Minibinder design against Microvirga FliJ

Target, the flagellar protein FliJ from Microvirga (possibly one domain of it): MEHRLDKTKRLLKLQRQLHDIEKWKLARLQQKAVELQEAQSSLIGILNDDETLYGLFLEARAKRLQQLAAEEAQVKELQERQSEIALDRGKKVKRMERAVDRLRIEHRRDAERGDYLRLLDVLTARKDASLP

Starting design, an 84-residue minibinder: SREEKLRSALSALESRFKSAEAKHSKATASISSRLESLLDDDDDDDDDAFSKLSNEASSVIREDHRDLVNMFRFSLSLIFDRFS

The predicted pose of the binder on its target:
Amino acid sequence: MEHRLDKTKRLLKLQRQLHDIEKWKLARLQQKAVELQEAQSSLIGILNDDETLYGLFLEARAKRLQQLAAEEAQVKELQERQSEIALDRGKKVKRMERAVDRLRIEHRRDAERGDYLRLLDVLTARKDASLP
Amino acid sequence: SREEKLRSALSALESRFKSAEAKHSKATASISSRLESLLDDDDDDDDDAFSKLSNEASSVIREDHRDLVNMFRFSLSLIFDRFS
């Protein structure tokens, strides 16, 4: 019982650490998507504020905008997959937390039974000692 | 030129992001695979393997936090340079 409880607690700790890693990866993907959107907005602003010489490079900037949009779409797809991974890990963590709680309750009940049996042994010994 | 400096800074930021993503994705896959192995094995003598996995996971967590903070500071530095 104690050994199984200790093993389950260690597995819970590792599941929580993996969940933290997966949430941090999701946060990084979210930040990258924001940065790609900001880069696109900045490039659109440059295209709209065109001076005559900047107009000569319009095709190259339009191509760069297309590349940024494609990269953003890819990052958003990865973000959705990572969100599912993190959600699934969170469910595994919750299930293991419940398993730890059940084992902890069983361990306490076993300890209380042991304490009660030891008390009965003490009372029985005191009764024997007081008899002539 | 300002445009060249901006392109260089964005390229450097992208490179740092890709490097950090690749490193952490590889580490996460390795740890997840080894965790699934431990869950399938009911072996009591895997304390050393468990300790190594937990230390590796903690190291990945610290590195992720450091990378995110550094990228945030870098972004703030770019903003301050533009408004100074």

The site was a long helical surface, where target L11, L14, L18, I21 and W24 lay among polar residues such as R10, Q15, Q17 and R28. The binder met it with two helices joined by an acidic loop. Nothing was measured in a lab: structures and outcomes alike were computed. Each variant was made from, and compared with, the best design so far, called the working design.

Variant 1. A57Q replaced a small helix 2 residue that packed against target Q17. The variant was predicted to bind less strongly and was dropped. It could not be placed confidently on the target, though a longer side chain may have crowded this close contact.

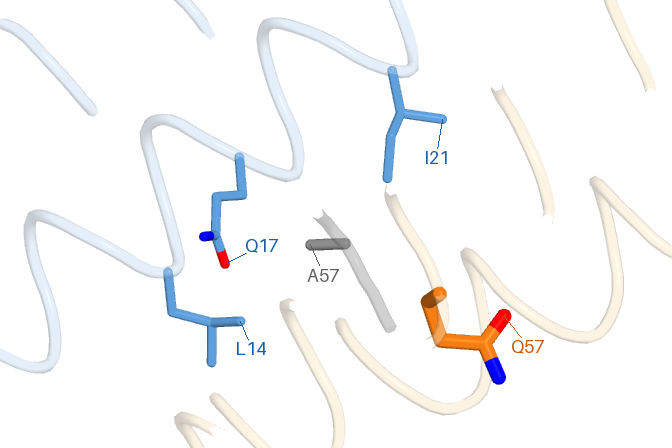
A57Q near target L14, Q17 and I21, with the old side chain gray, the new one orange and target residues blue. Here and below, any dashes link polar atoms that lie close in one sampled model; the description keeps to bonds found in a majority of the models.

Variant 2. E21A removed a helix 1 carboxylate that only grazed target R28. Relative to the working design, it gave a poorer predicted binder and was set aside. The pose was uncertain, but an acid near that arginine may have offered useful attraction.

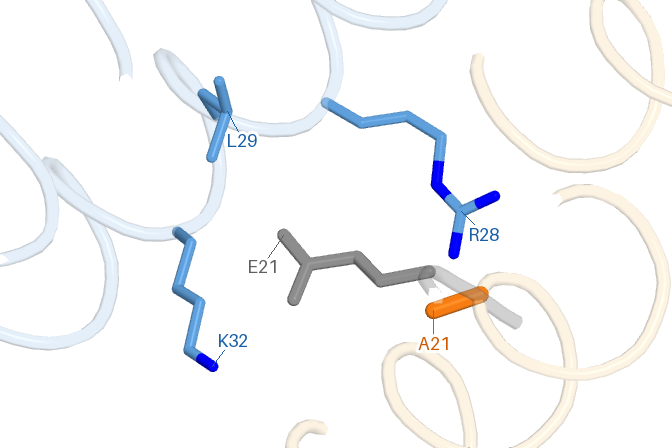
E21A near target R28, L29 and K32.

Variant 3. E3R/F17L/H24N changed three helix 1 residues. E3 had formed a salt bridge with target R61, F17 had rested on target R28 and K32, and H24 on target R28. Predicted binding persisted about unchanged, and the working design stayed. Without a reliable pose, contacts could not explain this tolerance.

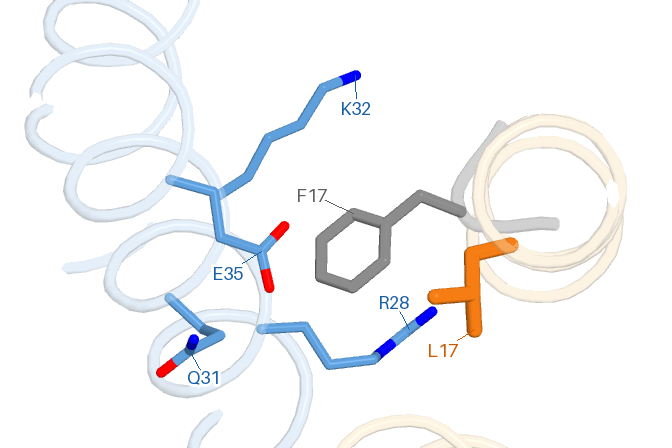
F17L laid onto the earlier pose, near target R28, Q31, K32 and E35.

Variant 4. S58M replaced a helix 2 serine hydrogen-bonded to target Q17. In a word, the prediction was worse, and the swap was dropped. No dependable pose emerged, but losing the hydroxyl plausibly cost that bond.

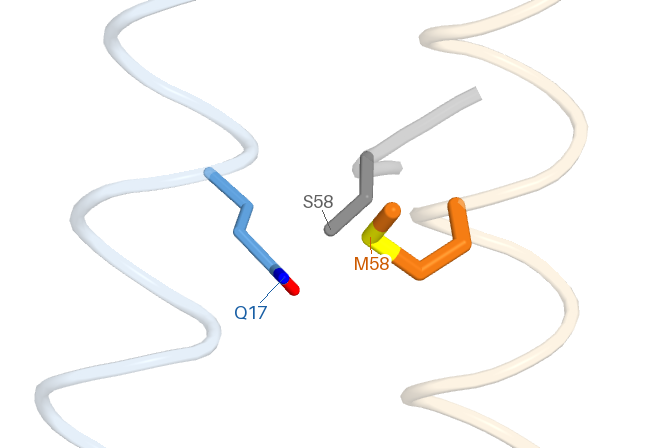
S58M beside target Q17.

Variant 5. A57S added a hydroxyl to the alanine lying against target Q17. The model predicted lower affinity than before, so alanine stayed. The pose was again uncertain. Since serine and glutamine both fell short, the position may prefer a small, nonpolar, helix-favoring residue.

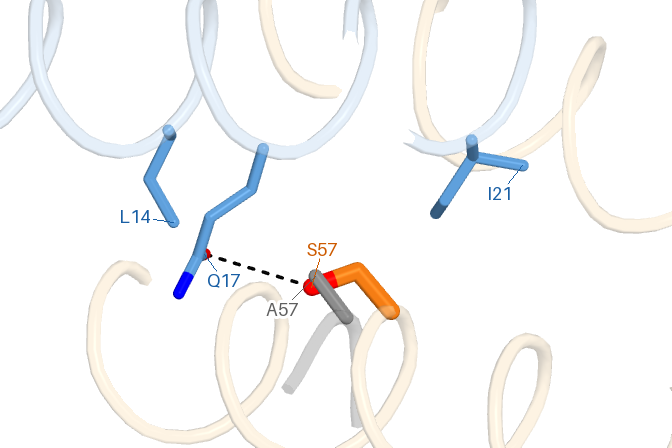
A57S near target L14, Q17 and I21.

Variant 6. L39E put an acid at the end of helix 1, where leucine had packed on target L11. Once it was introduced, the predicted interaction strengthened greatly, and this became the working design. E39 kept the L11 contact while adding a hydrogen bond to target Q15 and a salt bridge to target K92. Glutamate probably suited this border because its stem could pack while its tip reached polar partners. Elsewhere, binder M71 gained contacts with target Q31 and K32, binder R7 no longer sat near the like-charged target R61, and binder T28 and L35 lost some packing.

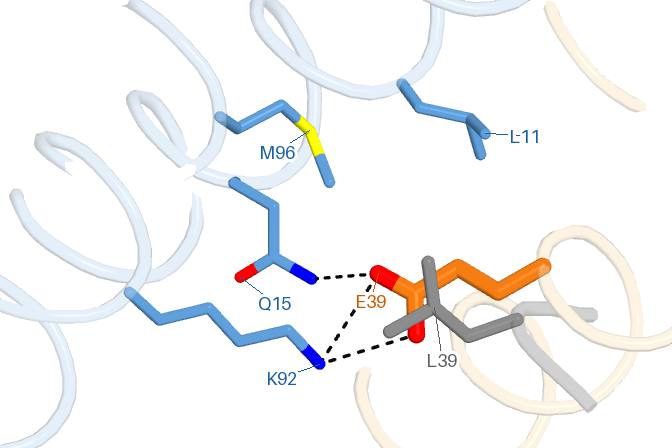
L39E among target L11, Q15, K92 and M96.

Variant 7. L10M/H65V/F72M altered both helices. L10 had packed on target A39, H65 had lain against target W24, and F72 had brushed target Q31. The variant was expected to bind less strongly and was discarded. The pose shifted, none of the new residues held a steady contact, and binder F50 and L68 lost target L11 and R28, respectively. Lost packing was a likely cause, though no single swap could be blamed.

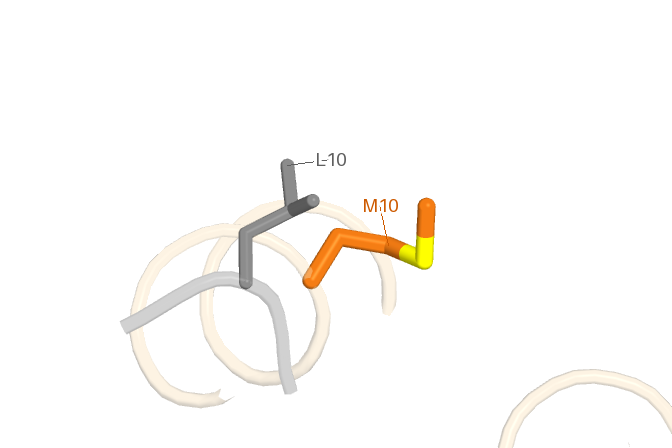
L10M, with the old binder laid onto the new pose and no target residue close enough to draw.

Variant 8. E3Q/L38F/D45Y touched helix 1 and the loop. E3 had packed and paired with target R61, L38 had skimmed target K7, L11 and L14, and D45 had just reached target K7. The result was a far poorer predicted binder, and it was dropped. Y45 packed on target K7 and R10 and hydrogen-bonded to the latter, but F38 stayed marginal and Q3 lost steady contact. Binder D64 also lost its salt bridge to target R28. Removing two acids facing basic residues may have hurt, though the swaps were not separated.

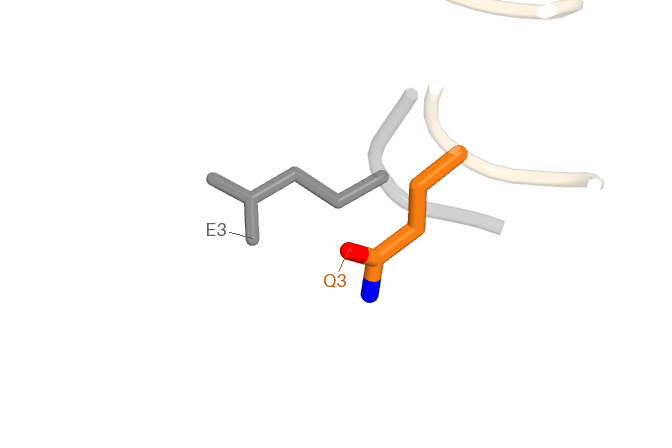
E3Q, with the old binder laid onto the new pose and no target residue close enough to draw.

Variant 9. R82Y changed a residue at the end of helix 2 that lightly touched target E38, S41 and S42. Computed binding deteriorated, so arginine stayed. Y82 only grazed target I46, and the loss of a positive charge near target E38 may have mattered.

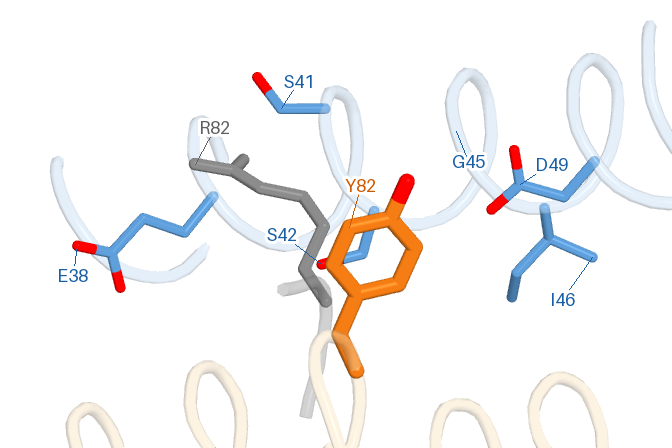
R82Y near target E38, S41, S42, G45, I46 and D49.

Variant 10. S25A trimmed a helix 1 serine that by now scarcely reached target K25. The predicted effect was neutral, and the swap was not kept. A25 had no steady contact, suggesting that the hydroxyl had contributed little.

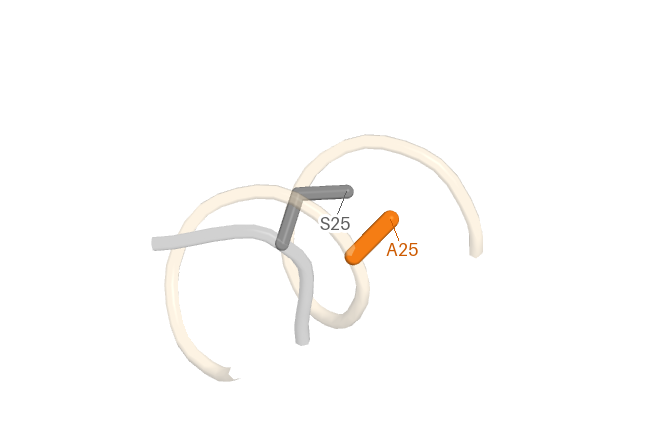
S25A, with the old binder laid onto the new pose and no target residue close enough to draw.

Variant 11. L35I/L38F/F50H changed residues flanking the loop. L35 had packed on target L14 and Q15, L38 had skimmed target K7, L11 and L14, and F50 had covered target R10, L11 and L14. Modelled affinity remained about where it was, and the working design stood. In a shifted pose, I35 lost contact, F38 packed on target R10 and L11, H50 on target K7 and L11, and binder R34 on target L14. The new packing may have offset what was lost.

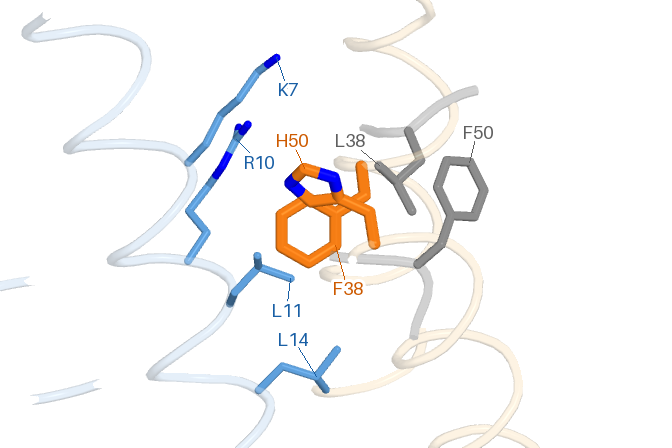
L38F and F50H near target K7, R10, L11 and L14, with the old binder laid onto the new pose.

Variant 12. S75G removed a helix 2 side chain hydrogen-bonded to target Q31. The predicted interaction persisted essentially unaltered, and the swap was not adopted. G75 made no steady contact, and the pose shifted, losing some packing but pairing binder E56 with target K92. The hydrogen bond appeared dispensable.

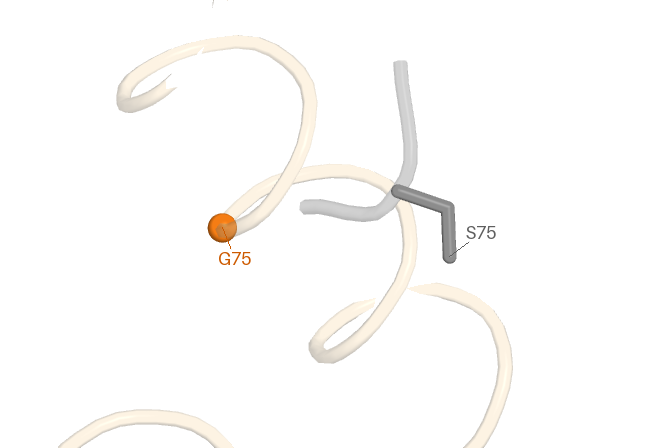
S75G, with the old binder laid onto the new pose and no target residue close enough to draw.

Variant 13. I31M lengthened a helix 1 residue at the fringe of target L18 and I21. The variant was predicted to bind less strongly and was dropped. M31 packed on target L14, Q17, L18 and I21 in a shifted pose, with further contacts gained elsewhere. These gains did not explain the outcome, though the longer side chain may have pushed the binder into a less favorable fit.

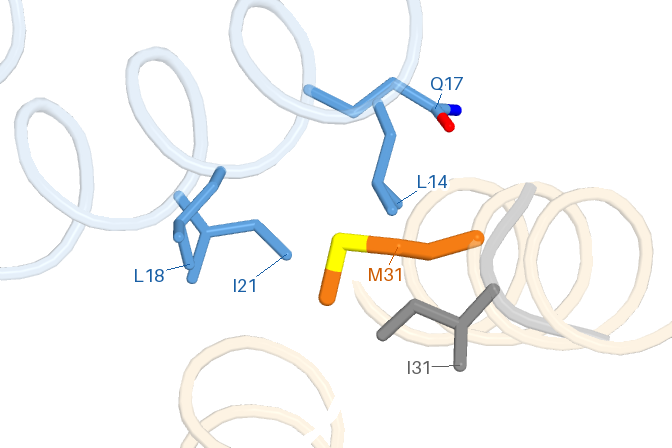
I31M near target L14, Q17, L18 and I21, with the old binder laid onto the new pose.

Variant 14. R2K exchanged bases at the start of helix 1, where arginine packed on target I46 and formed a salt bridge with target D49. It gave a roughly equivalent predicted binder and was not retained. The pose moved and K2 held no steady contact, suggesting that these terminal contacts were not essential.

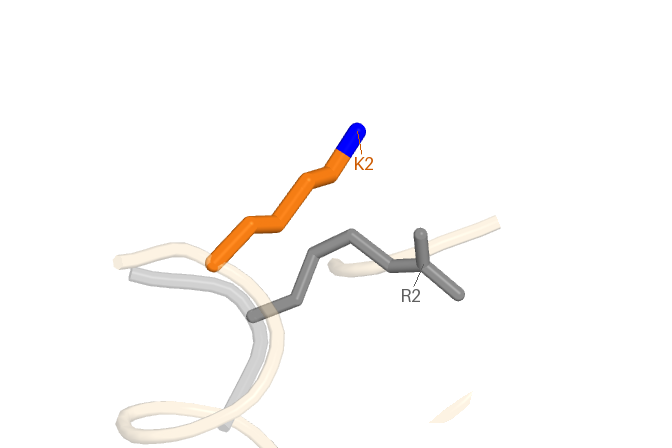
R2K, with the old binder laid onto the new pose and no target residue close enough to draw.

Variant 15. F72K replaced a helix 2 ring that only brushed target Q31. Predicted binding improved, and this became the working design. K72 packed on that glutamine, and binder L6 gained contact with target A39. A flexible side chain with a charged tip may have suited this polar edge better than phenylalanine.

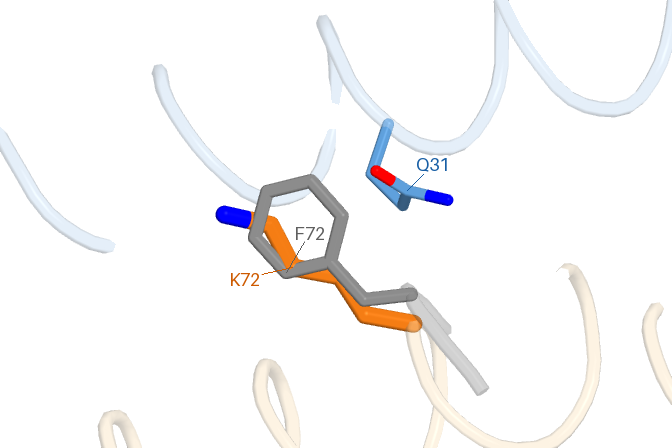
F72K beside target Q31.

Variant 16. D64L/L68F/M71Q changed successive turns of helix 2. D64 had touched target W24 and paired with target R28, L68 had packed on target W24, A27, R28 and Q31, and M71 on target R28, Q31 and K32. In a word, the prediction was better, and all three swaps were kept. L64 packed on target I21, W24 and K25, and F68 kept the leucine's partners. Q71 touched target Q31 and hydrogen-bonded to target R28 and E35. Binder T28, I31 and L35 gained packing on target I21 or L18, while binder E21 and H24 lost contacts. Broader nonpolar packing and new hydrogen bonds plausibly outweighed the lost salt bridges to target R28, but no swap could be credited alone.

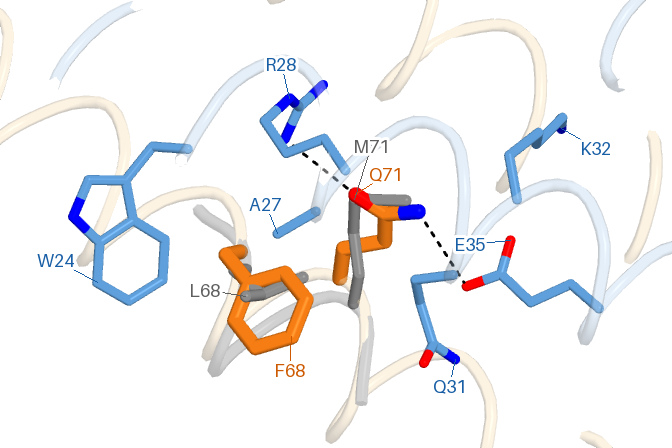
L68F and M71Q near target W24, A27, R28, Q31, K32 and E35.

The best design overall carried L39E/D64L/L68F/M71Q/F72K. It had a confidently modelled interface and was predicted to bind far better than the start.

Final design: SREEKLRSALSALESRFKSAEAKHSKATASISSRLESLEDDDDDDDDDAFSKLSNEASSVIRELHRDFVNQKRFSLSLIFDRFS

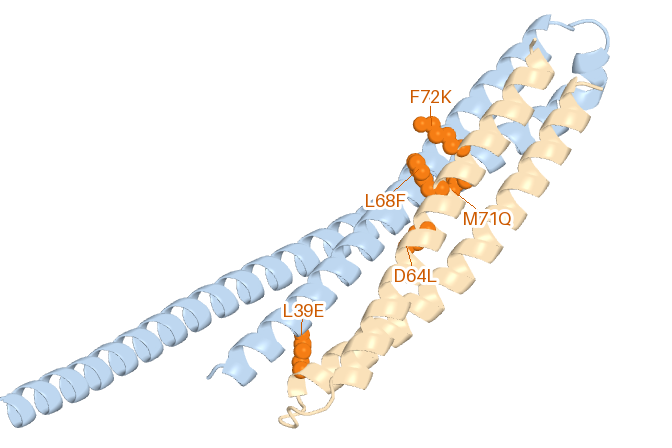
The final complex, with the target pale blue, the binder pale orange and side chains differing from the start as orange spheres.

The predictions favored nonpolar cover along target L11, L14, L18, I21 and W24, supplied by binder I31, L35, F50, L53, V60, I61, L64 and F68, with polar side chains at the borders. The clearest preference was glutamate at binder position 39, which packed on target L11 and hydrogen-bonded to target Q15, although its salt bridge was absent from the final model. Around target Q17, the predictions favored binder A57 and S58. Near target R28, Q31 and E35, they favored binder K72 and, as a set, L64, F68 and Q71.

They argued against glutamine or serine at binder position 57, methionine at 31 or 58, and tyrosine at 82. Removing binder acids near target K7, R28 and R61 called for caution, though E21A was the only such swap tried alone. Binder positions 2, 25 and 75 tolerated the swaps tried, and extra contacts did not by themselves mean better predicted binding.